Substitutions in a nanobody against a PqqD family chaperone

Let's begin with an aspartate near the end of a helix, where the binder meets it with both a nonpolar side chain and hydrogen bonds. It belongs to our target, an HPr-rel-A system PqqD family peptide chaperone from Halieaceae. However plausible they sound, all the structures and binding effects here are computed rather than measured.

The target, possibly one domain of the protein: MTWRVHSAGKFYDPGEATVIYFDTRSGDTHLLSGFAAHILMLLEAQSMTTEHLVERVAADTDNGDAGKINDAVTAILDELLALDILKRD

The starting nanobody: QVQLVESGGGLVQAGGSLRLSCAASGFDSSYSVIHWYRQAPGKEREWVAAIRLSSGSTHYADSVKGRFTISRDNAKNTVYLQMNSLKPEDTAVYYCNVFEYYGWDYVSSYWGQGTQVTVSA

Structure prediction before any mutation:
């Protein structure tokens, strides 16, 4: 089960706790949390499974709580799927 | 201003070694992870290795474990990728990437231009 971005988008930082993401495929603009943007940037760099993504996020954030990271990552993936930003194989 | 410049690529025979450099400045090393990615013609970009600049913790893709070593030189703001026992399948453009991460609320990502590595049989 591999997650991937439909197509590369554009990220804009308004200087707040949110990130503006422009989906170049749909033309939609989304407000994302920094955490959601991090996940999306990782998947734009390379498609990966949920397991690999959790490992990468844990390494990038220096956070050892794999269970909490897994729950948070899964929630974001479901949200981005529902927004049609991601697809899964 | 973030600046990432890769160098050290070239042509090398299978079994040989090469050392890539990423000169990296303009970000807070307390909150940064440096990644190496590579992309071969016709293939999706692939993560290779990472180093967290605050702790020095390193991580590697399975395909390169035991052959590649990521390290840094604090005095020169440079991250290295030492590549040993090179194989033709290591042929790719290698990219340096920095993630700046300020907790759950902010993240940014910057890419270098890439350096070509070609491994001949």
């Amino acid at each position: 089960m591999t997650w991937r971005v439909h197509s590369a988008g554009k990220f804009y930082d308004p200087g707040e706790a949110t990130v503006i993401y422009f989906d170049t495929r749909s033309g939609d603009t989304h407000l994302l949390s920094g955490f959601a943007a991090h996940i999306l940037m990782l998947l734009e760099a390379q498609s990966m499974t949920t397991e690999h993504l959790v490992e990468r996020v844990a390494a990038d954030t220096d956070n050892g709580d794999a269970g909490k990271i897994n729950d948070a990552v899964t929630a974001i993936l479901d949200e981005l799927l529902a927004l049609d930003i991601l697809k899964r194989d | 201003q973030v600046q990432l410049v890769e160098s050290g690529g070239g042509l090398v025979q299978a079994g040989g070694s090469l050392r890539l450099s990423c000169a990296a400045s303009g970000f807070d090393s307390s909150y940064s992870v440096i990644h190496w990615y590579r992309q071969a013609p016709g293939k999706e970009r692939e993560w290779v290795a990472a180093i967290r600049l605050s702790s020095g913790s390193t991580h590697y893709a399975d395909s390169v474990k035991g052959r590649f070593t990521i390290s840094r030189d604090n005095a020169k703001n440079t991250v290295y990728l030492q590549m040993n026992s090179l194989k033709p399948e290591d042929t790719a453009v290698y990219y340096c990437n920095v993630f700046e991460y300020y907790g759950w609320d902010y993240v940014s990502s910057y890419w270098g231009q890439g350096t070509q590595v070609t491994v001949s049989a």

Numbering runs sequentially along each chain, with no antibody scheme. Our aspartate is target D60, contacted by V33 and H35 of the binder's CDR1 and R52 of its CDR2. CDR3 covers a target helix bearing H38, M41 and L42 and reaches a loop bearing D13 and A17, while the framework sits around target A45. Each trial makes one substitution in the current lead, meaning the best design so far.

We start in CDR2 with R52→E, which computes as negative for binding against the starting design. The arginine hydrogen-bonds to the backbone of target D60 and lies against D62, forming a salt bridge. Glutamate cannot be placed reliably, but a reasonable inference is that it brings negative charge to a patch that is already acidic.

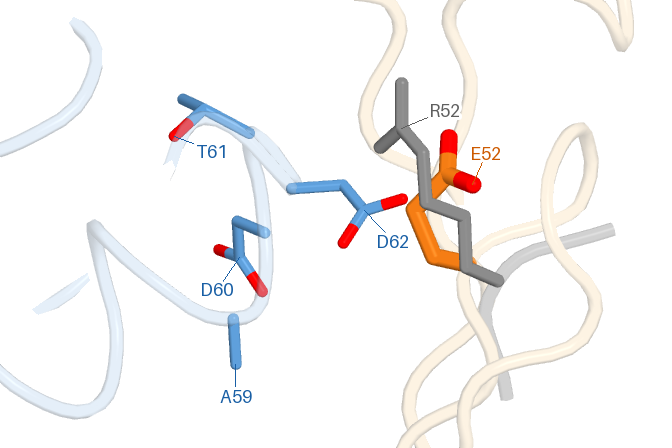
R52→E, with the old side chain in gray, the new one in orange and target A59, D60, T61 and D62 in blue. In every panel, a dashed line is a polar contact in that particular model; the discussion ignores those that don't recur across predictions.

In CDR3, the D105→E variant is predicted to engage the target about as strongly as the current lead does. Either acid rests against target A17, so the extra methylene seems to be accommodated. Binder W104 picks up a contact with target T61, to no evident benefit, and we keep the aspartate.

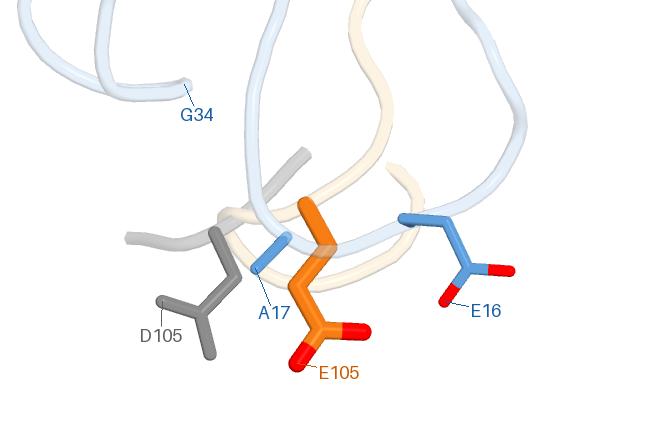
D105→E beside target E16, A17 and G34.

For R52→Y, predicted affinity is severely compromised. Tyrosine cannot reproduce arginine's salt bridge to target D62, and its rigid ring may be ill suited to reaching the D60 backbone. With no dependable structure for the variant, that explanation remains tentative.

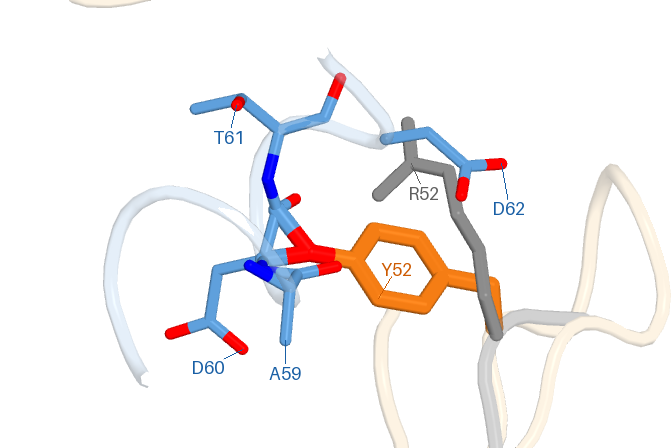
R52→Y with the target stretch from A59 to D62.

Against the current lead, S108→R in CDR3 is predicted to leave binding essentially unchanged. Serine only grazes target M41, whereas arginine reaches target D13 and makes a salt bridge. Perhaps the cost of ordering and desolvating a long side chain cancels the attraction. Serine stays.

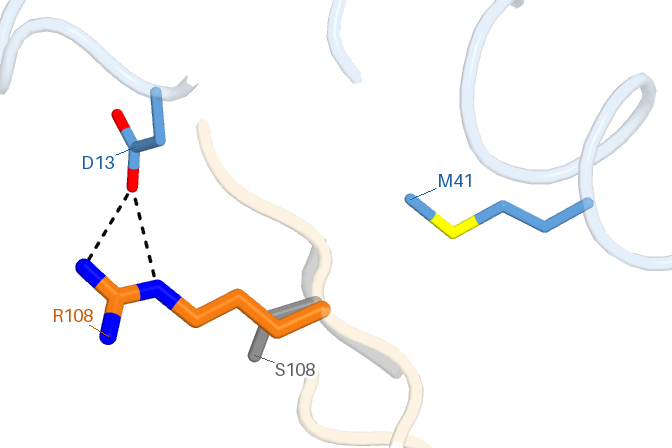
S108→R with target D13 and M41.

Also in CDR3, F99→M computes as flat for binding. Phenylalanine lies across target H38, M41 and L42. Methionine keeps M41 and L42 but lets go of H38, while binder H35 gains a hydrogen bond to target R56. A flexible hydrophobic side chain can apparently stand in for the ring, though the lead keeps phenylalanine.

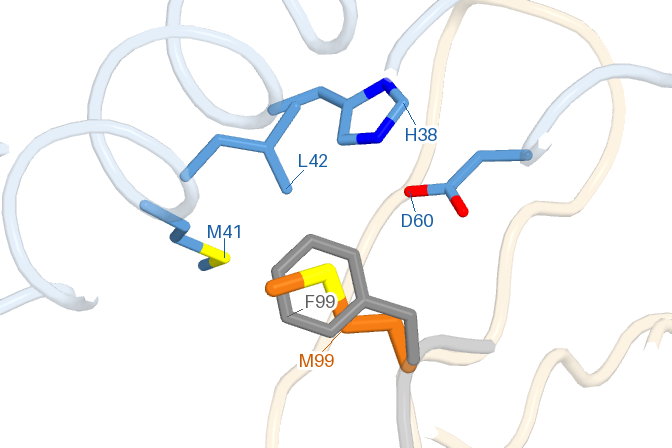
F99→M among target H38, M41, L42 and D60.

The D105→N variant is expected to hold the target about as well as the current lead. Asparagine preserves the contact with target A17, and the hydrogen bond from binder H35 to target R56 appears again. Since the amide is close to aspartate in shape, the negative charge looks dispensable. The lead is unchanged.

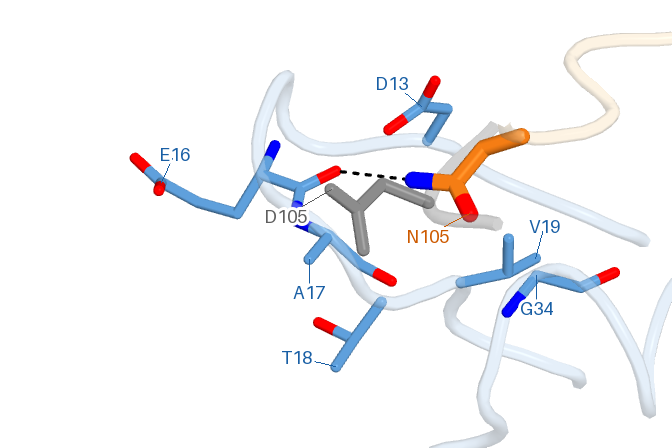
D105→N near target E16, A17 and G34, with the old binder laid onto the new pose.

For H59→E, in CDR2, modelled affinity is compromised. Histidine rests on target A59, and where the glutamate would sit is uncertain. Target E55 and D60 are in the neighborhood, so charge repulsion is a plausible cause.

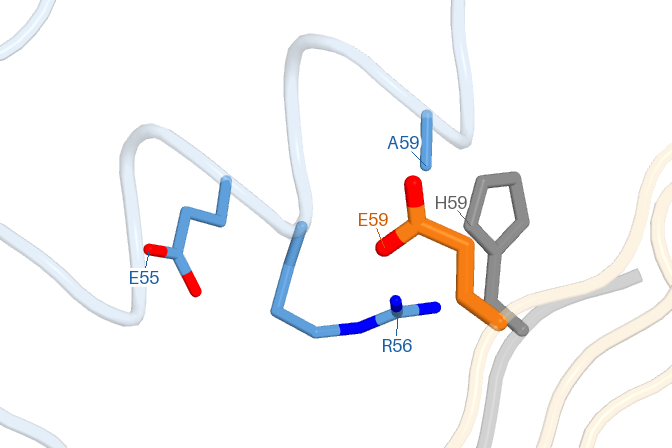
H59→E with target E55, R56 and A59.

S108→T is predicted to make the nanobody neither a better nor a poorer binder than the current lead. Serine brushes target M41, and threonine brushes both M41 and D13. Neither is much engaged, which suggests a position on the rim of the interface, and we leave it as it is.

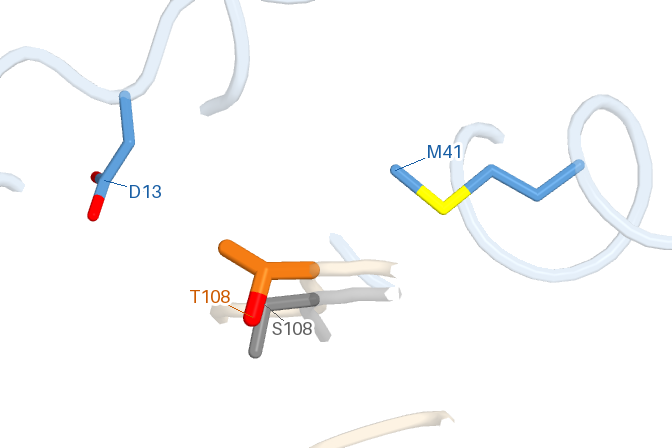
S108→T near target D13 and M41.

Computed against the current lead, H59→L is neutral for binding. Leucine keeps the contact with target A59 and adds one with E55. So the imidazole seems unnecessary, and the earlier trouble with glutamate more likely reflects its charge than the loss of histidine. We are still on the starting sequence.

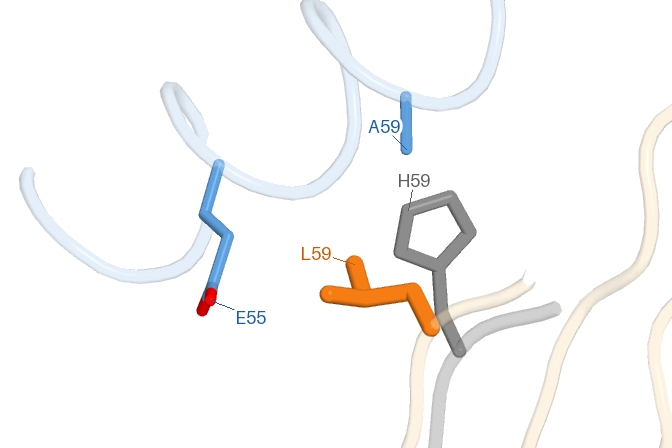
H59→L beside target E55 and A59.

Back in CDR3, the Y101→F variant is predicted to engage the target more strongly than the current lead does. The ring stays on target H38 and, without its hydroxyl, also meets D60. Elsewhere, binder Y106 gains a contact with target V19, and binder E44 loses its salt bridge to target R4. Removing the hydroxyl may let the ring settle without burying a polar group. This variant becomes the current lead.

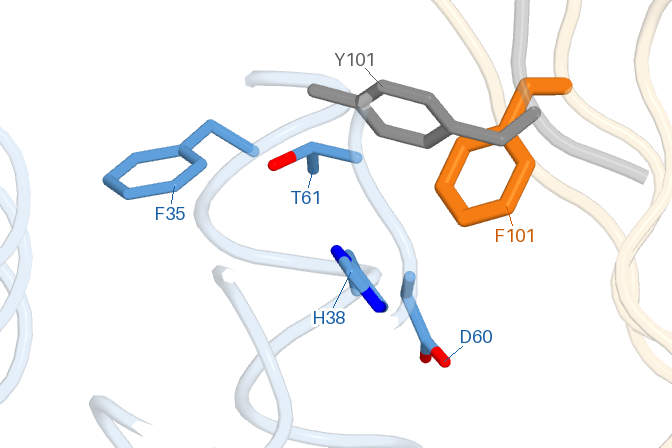
Y101→F among target F35, H38, D60 and T61.

For S109→Q, further along CDR3, predicted affinity is essentially unaltered. Both side chains lie against target M41. Binder H35 gains a hydrogen bond to target R56, and binder W104 gains contacts with target H38 and K68. Meanwhile, binder D105 and Y106 lose their contacts with target A17, D13 and V19. These shifts may offset one another, and glutamine is not carried forward.

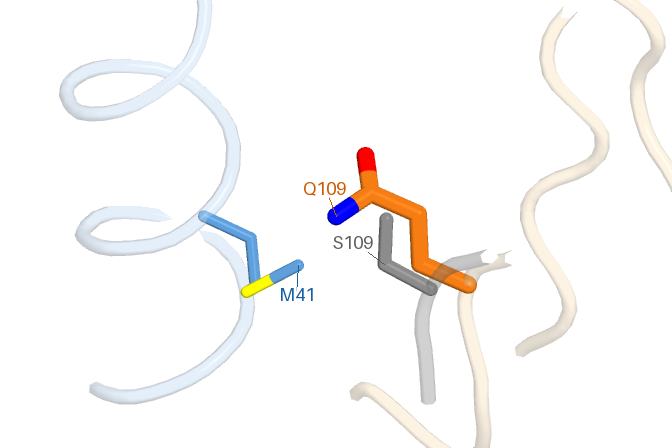
S109→Q next to target M41.

Against the current lead, R52→F is predicted to give a far poorer binder. In this lead the arginine lies against target D62, though without the earlier salt bridge, and the phenylalanine has no trustworthy placement. Taken with glutamate and tyrosine, this suggests that the acidic patch prefers a flexible, positively charged partner.

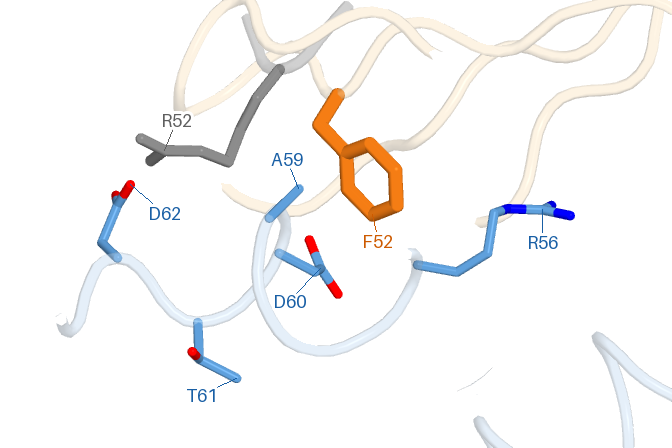
R52→F with target R56, A59, D60, T61 and D62.

D105→L computes as negative for binding. In the current lead, aspartate rests on target A17, and its backbone hydrogen-bonds to that of target G34. Leucine loses the bond and scarcely reaches A17, while binder Y106 and V107 lose contacts with target D13, V19 and A37. New polar contacts with target R4, R56 and D62 apparently fail to compensate. Since glutamate and asparagine are tolerated, the loop may need a polar residue here to sit properly.

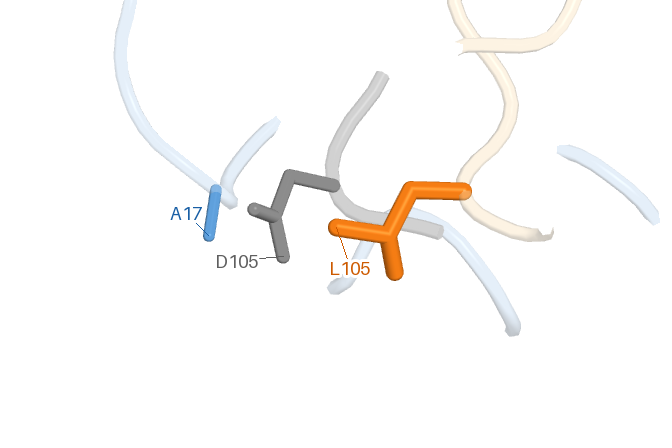
D105→L beside target A17, with the old binder laid onto the new pose.

The S109→F variant is expected to engage the target less strongly than the current lead. Like serine, the ring touches target M41. Binder Y106 loses target V19, while binder E44 regains its salt bridge to target R4. The contacts do not really explain the result, although a rigid ring may be harder to accommodate than serine or a flexible glutamine.

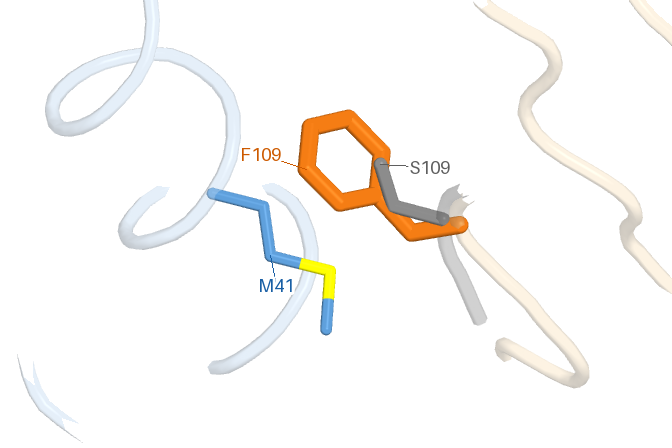
S109→F next to target M41.

For F99→K, computed affinity falls sharply. Where phenylalanine covers target H38, M41 and L42, lysine only skims M41 and L42. The rest of CDR3 shifts too, gaining contacts at target G34, H38 and A72 and losing them at D13, A17 and A37. Remember that methionine, also long and flexible, is tolerated here. That points to the cost of putting a charge on a hydrophobic patch.

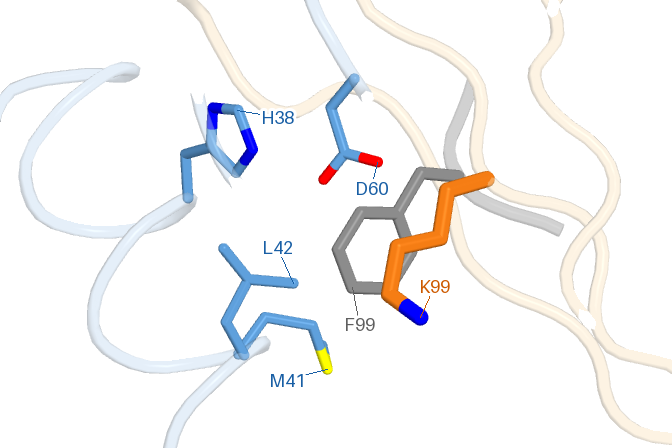
F99→K among target H38, M41, L42 and D60.

F101→E is predicted to leave a much poorer binder than the current lead. It removes the ring that lies against target H38 and D60, and no reliable arrangement emerges for the variant. Lost packing and a carboxylate close to D60 could both contribute.

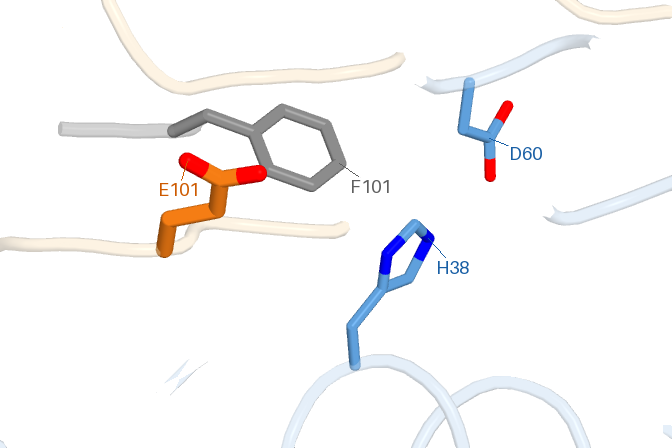
F101→E with target H38 and D60.

Y106→R, in CDR3, computes as positive for binding. Tyrosine lies against target D13 and V19. Arginine gives up V19 but keeps the D13 contact and adds a salt bridge to it. Arginine at binder position 108 reaches the same aspartate with no predicted gain, so the value of the pair probably depends on where it is made from. This variant, carrying F101 and R106, becomes the current lead.

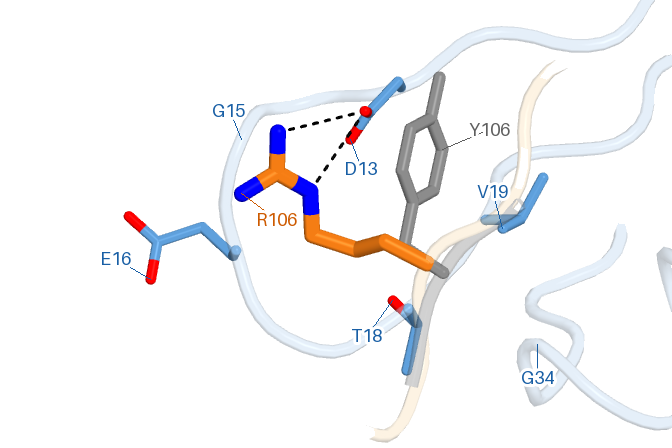
Y106→R with target D13, G15, E16, T18, V19 and G34.

The R106→M variant is modelled as engaging the target less strongly than the current lead. Methionine touches target D13, T18 and V19, and binder E44 adds packing against target S47, but the salt bridge to D13 is gone. With tyrosine and methionine both behind arginine, charge pairing seems to be worth more here than broader packing.

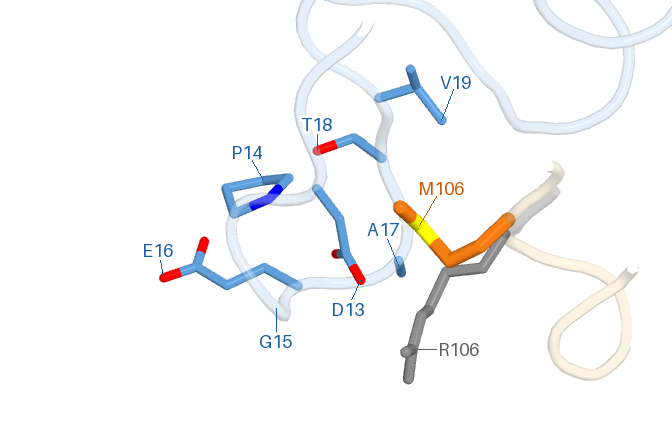
R106→M with the target stretch from D13 to V19.

For H35→R, in CDR1, predicted affinity is badly compromised. Histidine lies against target R56 and hydrogen-bonds to D60, and arginine replaces these contacts with a salt bridge to D60. Binder F101 and W104 gain contacts with target T61 and F35, respectively. However, binder F99 loses target L42, D105 loses its backbone bond to target G34, and R106 loses its bridge to target D13. The longer side chain may make its own ion pair at the expense of CDR3's fit.

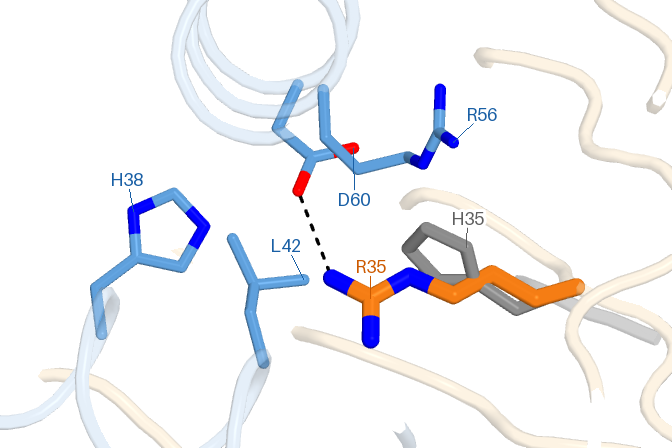
H35→R among target H38, L42, R56 and D60.

The best design overall therefore carries Y101→F and Y106→R. It is predicted to bind far better than the starting nanobody, with moderate confidence in the modelled interface.

Its sequence: QVQLVESGGGLVQAGGSLRLSCAASGFDSSYSVIHWYRQAPGKEREWVAAIRLSSGSTHYADSVKGRFTISRDNAKNTVYLQMNSLKPEDTAVYYCNVFEFYGWDRVSSYWGQGTQVTVSA

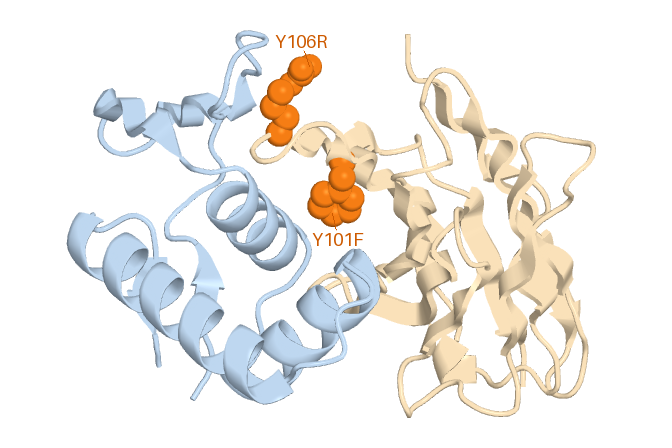
The final complex, with the target in pale blue, the binder in pale orange and the side chains from Y101→F and Y106→R as orange spheres.

So what does this target want from a binder? On the helix bearing target H38, M41 and L42, the predictions favor hydrophobic side chains: phenylalanine or methionine at binder position 99, and phenylalanine over tyrosine at 101. At the acidic sites on either side they favor arginine, with binder R52 facing target D60 and D62 and binder R106 paired with target D13. They also prefer histidine to arginine at binder position 35, and a polar residue at 105. Binder V33, V107 and the framework around target A45 supply further contacts, but these positions are untested.

In the binder, the predictions argue against acids at 52, 59 and 101, lysine at 99, aromatic rings at 52 and 109, and leucine at 105. There is some freedom at 108, and room for leucine at 59 or glutamine at 109. Above all, they favor judging a new salt bridge by what happens to the whole interface, because on this target one can come with a gain, no change or a large loss.